# Antibody variants against VapC47

The target is ribonuclease VapC47 from Mycobacterium tuberculosis: MIYMDTSALTKLLISEPETTELRTWLTAQSGQGEDAATSTLGRVELMRVVARYGQPGQTERARYLLDGLDILPLTEPVIGLAETIGPATLRSLDAIHLAAAAQIKRELTAFVTYDHRLLSGCREVGFVTASPGAVR

The starting antibody Fv, numbered sequentially along each chain: VH: EVQLVQSGAEVKKPGSSVKVSCKASGYKFTVFRIHWVRQAPGQGLEWIGEIYPKKVLTKYNQKFKDRATLTVDKSTSTAYMELSSLRSEDTAVYYCARSDHPIGDGTLGVWGQGTLVTVSS VL: DIQMTQSPSSVSASVGDRVTITCKASQSIGFDIAWYQQKPGKSPKLLIYKVGWLASGVPSRFSDSGSGTDFTLTISSLQPEDFATYFCQQAYSVWPTFGGGTKVEIK

Predicted complex (target, then binder):
């Protein structure tokens, strides 16, 4: 399974320099049978991005994007793990993303993010990361 | 190899129904959306709707909402389009097509061969 | 609905000619366009998507350009196998719509 945080989801909704390479990479993963996921946090954050930009039709497009994802719940054990996961300097929302992805740790083949602090947190907890199209 | 193979041509009377099948192979059926598009003789392409097999989520062109039904059988990797209350203007080639991307667009990378449906008295 | 206005409706051209086809969206679609080729009696075939991304096996003589509302498909040097009808499609909204088509015919 592929976990995507909000920085990745935003690139699928709003065309940015990395968007096409991210899409191509995801298509290749899905062709190998990988499902894509985010969390209830990723859902909330994406919808708030839509609220900020306010362009016509983007609410429907964001819902359509989310329909294609497994939405992982923020259970009490996940919230408890988020209190301690990763380095102490990790921001609370980033820690919630890590803890949410830990629910699928056994099936997790990549954590997709473009946030540098979250990438660092992923390395500390042993998640394989991907940032397709990021500067090389 | 990704393939979509459709059922054969059909001749129908006005007021009847038709059910076209689309058997998918060469990929994980549940990951990609299946779209249905029709083309009347000498005309352009008209989108009927889509189905996401994993969640059994459907979206319909408002023009067809009351007459079209999209279904899947996950065990056979087959999508179905049923069109009811047929009229002569429903005479067209009906295509199934798979989305090119699993998430968030309607770009159609793989097409079935088409099914001619002729509606005549 | 987002309307896709495609022009011209037909083009008469010779082998080796440069052919351009335009498509205008009724509202901004960013880069979310696709182009299809259809030969008589055959299903459509995806050529290019998201401006500049050639589908597998599509020759490099096919290219496109544009963003927002105005898009162009170009065949740089027309070949005998390129005589077909071409459709644009917006993939921006959850409700895809197609242009009316452009028939490329031998002169």

Every structure and binding outcome here is a computed prediction, not a measurement.

1. What do VH R33L and P102Y do together? Arg33 lies against target Tyr64 and hydrogen-bonds to its backbone, while Pro102 touches target Ser30. Prediction: the pair impairs binding. Tyr102 gains contacts around target Leu26, Ser30 and Asp35, but Leu33 only grazes Tyr64. That loss may outweigh the gains, though neither mutation is tested alone.

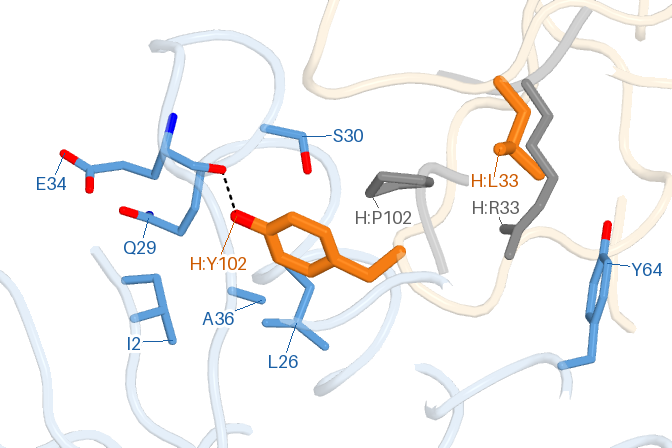
VH R33L and P102Y near target Ser30 and Tyr64, with old side chains gray, new ones orange and target residues blue. Each close-up shows one of several predicted models, with close polar atoms joined by dashes; the text follows the consensus of the predictions, so the two can differ.

2. How about VH V31H with VL W53N? Val31 touches target Ser30, and Trp53 rests on and hydrogen-bonds to target Thr20. Prediction: binding improves, and this candidate becomes the parent for further mutations. His31 hydrogen-bonds to target Asp35 and the Glu34 backbone, although VH Lys28 loses its Asp35 salt bridge. Asn53 keeps the Thr20 bond. Histidine plausibly suits this acidic loop better than valine, but the credit belongs to the pair.

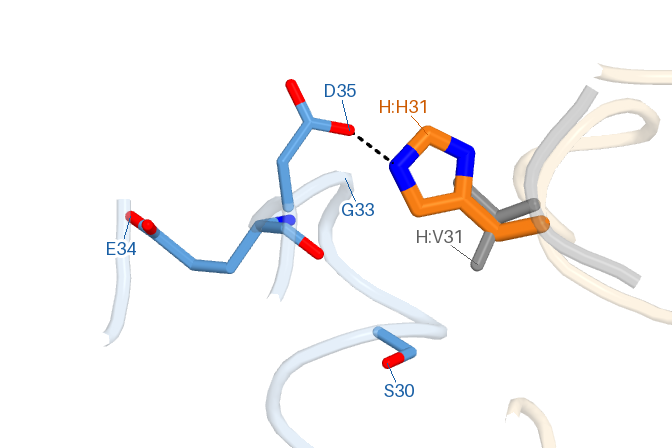
VH V31H beside target Ser30, Gly33, Glu34 and Asp35.

3. What follows from VH K55H plus VL Y92L? Lys55 hydrogen-bonds to the target backbone at Asp67 and Leu69. Tyr92 does so at Pro56 and leans on target Arg61. Prediction: the combination is harmful. Those contacts fade, though Leu92 keeps a bond from its backbone to Arg61 and meets target Gly57 and Gln58. Losing side-chain hydrogen bonds at both sites may explain the cost.

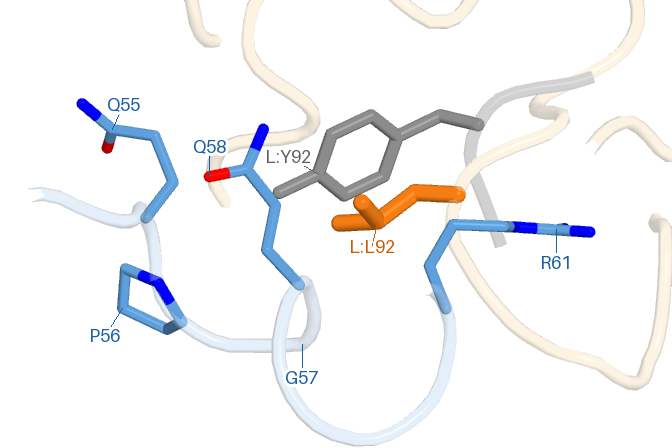
VL Y92L near target Pro56, Gly57, Gln58 and Arg61.

4. How does VL Y92H fare alone? It replaces the same tyrosine beside target Pro56 and Arg61. Prediction: the mutation is harmless, and the parent stays. His92 retains only its backbone bond to Arg61, and VL Asp32 loses its salt bridge to that arginine. New Arg61 contacts from VH Gly104 and VL Val94 may compensate.

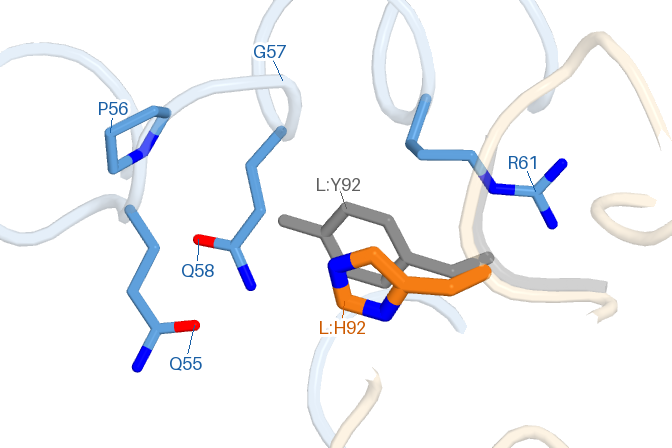
VL Y92H near target Pro56 and Arg61.

5. What does VH D100Y change? Asp100 hydrogen-bonds through its backbone to target Thr27. Prediction: it improves binding and is carried forward. Tyr100 hardly reaches Thr27, but neighboring VH His101 now hydrogen-bonds to it, while VH Asp105 loses its salt bridge to target Arg23. Direct contacts do not explain the gain, which might reflect a shift in CDR-H3.

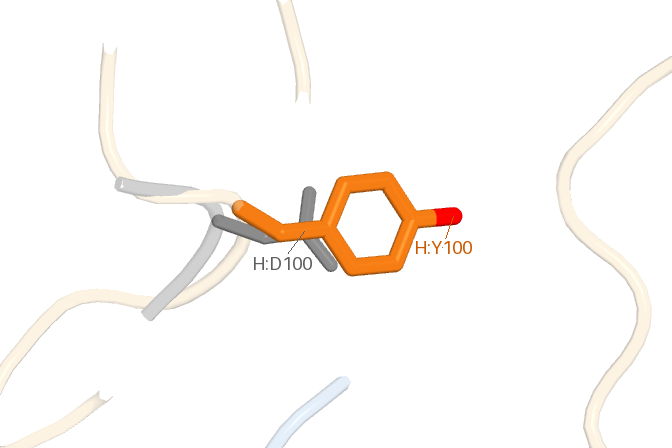
VH D100Y, with no target residue close enough to draw.

6. What happens with VH L57G and VL V94F? Leu57 touches target Asp67, and Val94 sits against target Glu60 and Tyr64. Prediction: binding is about the same, so neither is kept. Gly57 makes no lasting contact, and Phe94 meets only Tyr64. A new salt bridge from VH Lys59 to Asp67 may offset the lost packing.

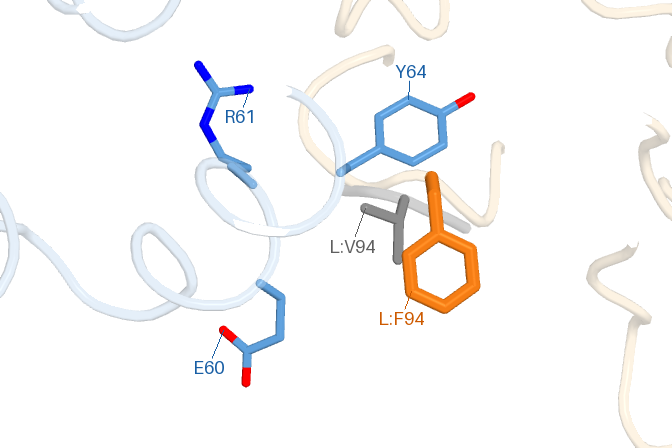
VL V94F beside target Glu60, Arg61 and Tyr64.

7. What is the effect of VH E50F? Glu50 sits against target Tyr64 and hydrogen-bonds to it. Prediction: this greatly impairs binding. Phe50 finds no stable target contact, and VH Lys54 loses its salt bridge to target Asp35. Phenylalanine cannot replace the carboxylate as a partner for the tyrosine hydroxyl, and its bulk may disturb its neighbors.

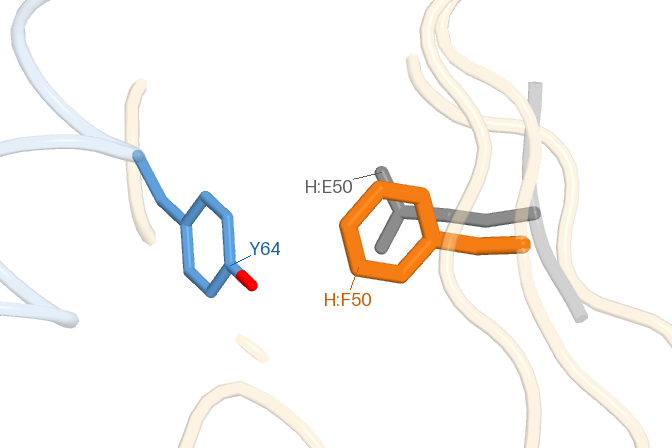
VH E50F with target Tyr64.

8. How does VL F31D compare? Phe31 only brushes target Ser15, a loop residue. Prediction: the mutation is slightly helpful and joins the parent. Asp31 hydrogen-bonds to Ser15, and the backbones of VH Pro102 and Ile103 gain bonds to target Arg23. A carboxylate probably suits the serine hydroxyl better than a nonpolar ring does.

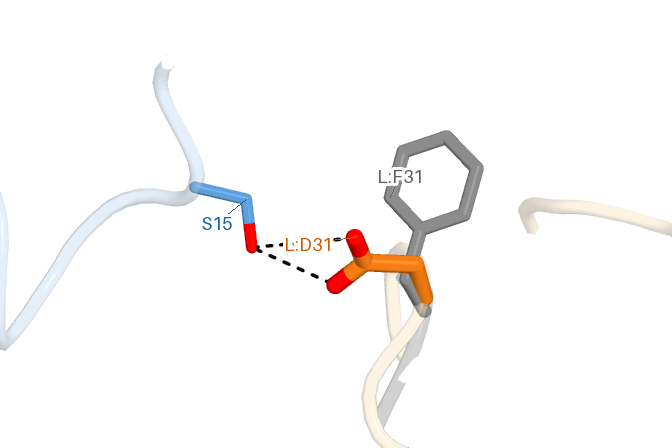
VL F31D with target Ser15.

9. What comes of lengthening an acid with VL D32E? Asp32 forms a salt bridge with target Arg61. Prediction: binding is essentially unchanged, and the parent stands. Glu32 pairs with target Arg23 instead, which loses its bonds to VH Pro102 and Ile103. The switch of arginines looks like an even trade.

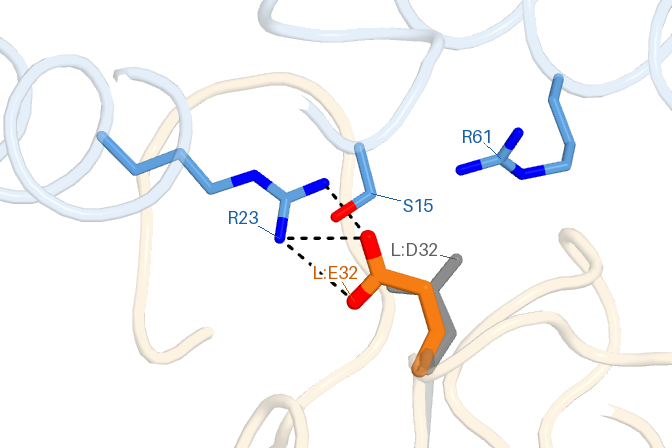
VL D32E with target Ser15, Arg23 and Arg61.

10. What about VL D31T? The parent's Asp31 hydrogen-bonds to target Ser15. Prediction: this candidate slightly impairs binding. Threonine, like phenylalanine before it, scarcely contacts Ser15. Polarity alone seems insufficient, and aspartate's reach or charge may be what secures the bond.

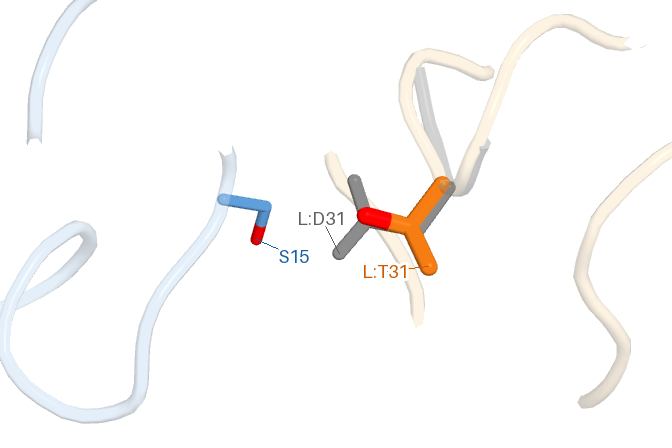
VL D31T with target Ser15.

11. How do VH R33I and D105L fare together? Arg33 contacts target Tyr64 and bonds to its backbone, while Asp105 now only skims target Arg23 and Tyr64. Prediction: the pair is harmless, but it is not adopted. Both new side chains nestle against Tyr64, and Leu105 also reaches target Arg61. Added nonpolar contact may make up for the missing hydrogen bond.

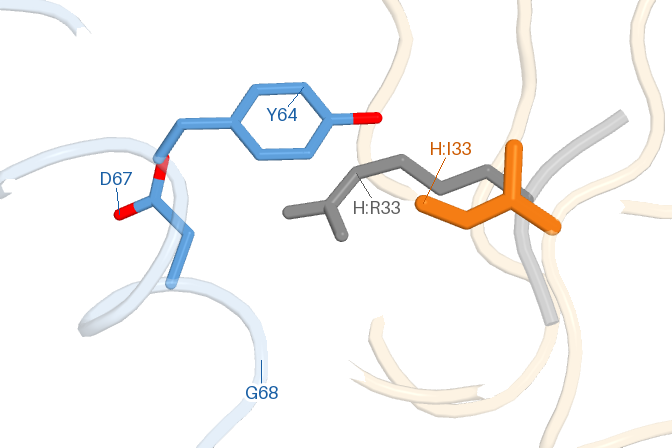
VH R33I near target Tyr64, Asp67 and Gly68.

12. What does adding a side chain through VH G104M do? Gly104 bonds through its backbone to target Arg23. Prediction: the effect is neutral, so glycine stays. Met104 keeps that bond and settles among target Leu13, Arg61, Tyr64 and Leu65. However, VH Ile103 loses its Leu65 and Arg23 contacts, so methionine may gain only at its neighbor's expense.

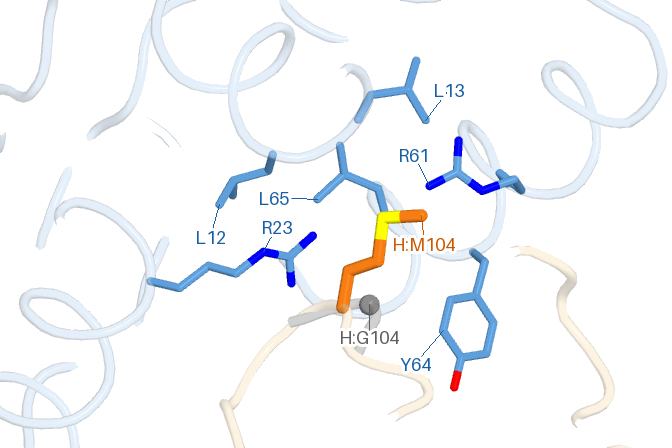
VH G104M among target Leu13, Arg23, Arg61, Tyr64 and Leu65.

13. Where does VL Y92M land? Tyr92 bonds to the target Pro56 backbone and lies along target Arg61. Prediction: it is harmful. Met92 makes little contact with Arg61, and the VL Asp32 salt bridge disappears. Histidine loses that bridge without penalty, so the difference may lie in having a ring and keeping the backbone bond to Arg61.

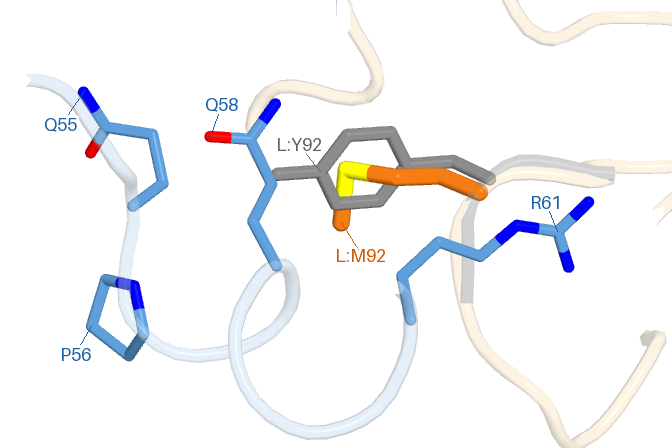
VL Y92M near target Pro56, Gln58 and Arg61.

14. What results from VH L57T? Leu57 rests against target Asp67. Prediction: binding holds level, and leucine remains. Thr57 hydrogen-bonds to Asp67, which also gains salt bridges with VH Arg33 and Lys55. These polar contacts may only repay the cost of displacing water.

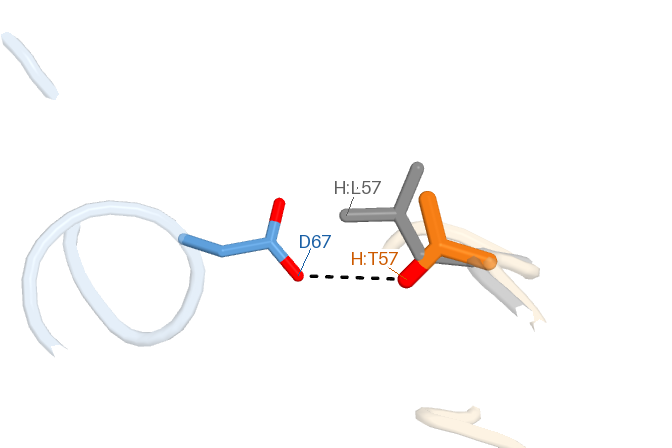
VH L57T with target Asp67.

15. How does VH H35L affect binding? His35 makes only glancing contact with target Tyr64. Prediction: the mutation is harmless, and the parent is retained. Leu35 has no consistent target contact, suggesting there is little to lose here.

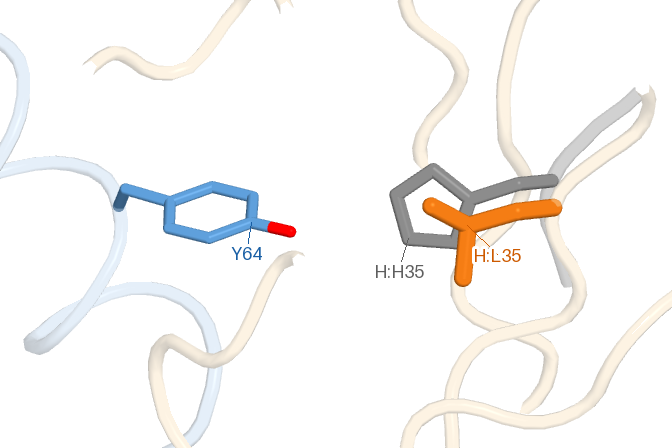
VH H35L with target Tyr64.

The best design in the series is candidate 8, which carries VH V31H and D100Y with VL F31D and W53N. It is predicted to bind far better than the start.

Its sequence: VH: EVQLVQSGAEVKKPGSSVKVSCKASGYKFTHFRIHWVRQAPGQGLEWIGEIYPKKVLTKYNQKFKDRATLTVDKSTSTAYMELSSLRSEDTAVYYCARSYHPIGDGTLGVWGQGTLVTVSS VL: DIQMTQSPSSVSASVGDRVTITCKASQSIGDDIAWYQQKPGKSPKLLIYKVGNLASGVPSRFSDSGSGTDFTLTISSLQPEDFATYFCQQAYSVWPTFGGGTKVEIK

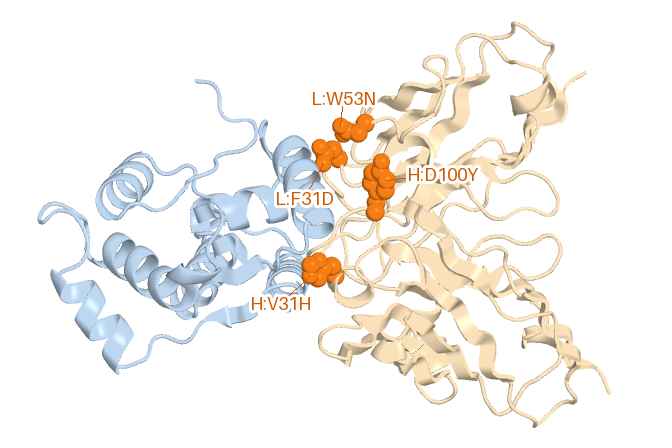
The final complex, with the target pale blue, the antibody pale orange and side chains that differ from the start as orange spheres.

The predictions favor a polar grip on the target helix bearing Arg61, Tyr64 and Asp67. VH Glu50 is the clearest requirement, hydrogen-bonding to Tyr64 while VH Arg33 holds that residue's backbone. VL position 92 does best with a ring, tyrosine or histidine, beside Arg61. In the modeled complex, VH Lys54 also pairs with target Asp35 and Asp70, and VH Lys55 bonds to the nearby backbone. The CDR-H3 backbone engages target Arg23, with hydrophobic VH Ile103 against target Leu26, Leu65 and Leu69.

Elsewhere, the predictions favor VH His31 at the acidic loop together with VL Asn53 at target Thr20, tyrosine at VH 100 and, slightly, VL Asp31 facing target Ser15. They disfavor swapping the hydrogen-bonding side chains of VH Glu50 or VL Tyr92 for nonpolar ones. VH 35 and 57 tolerate the changes tried, and extra hydrophobic bulk at VH 104 brings new contacts but no predicted gain in binding.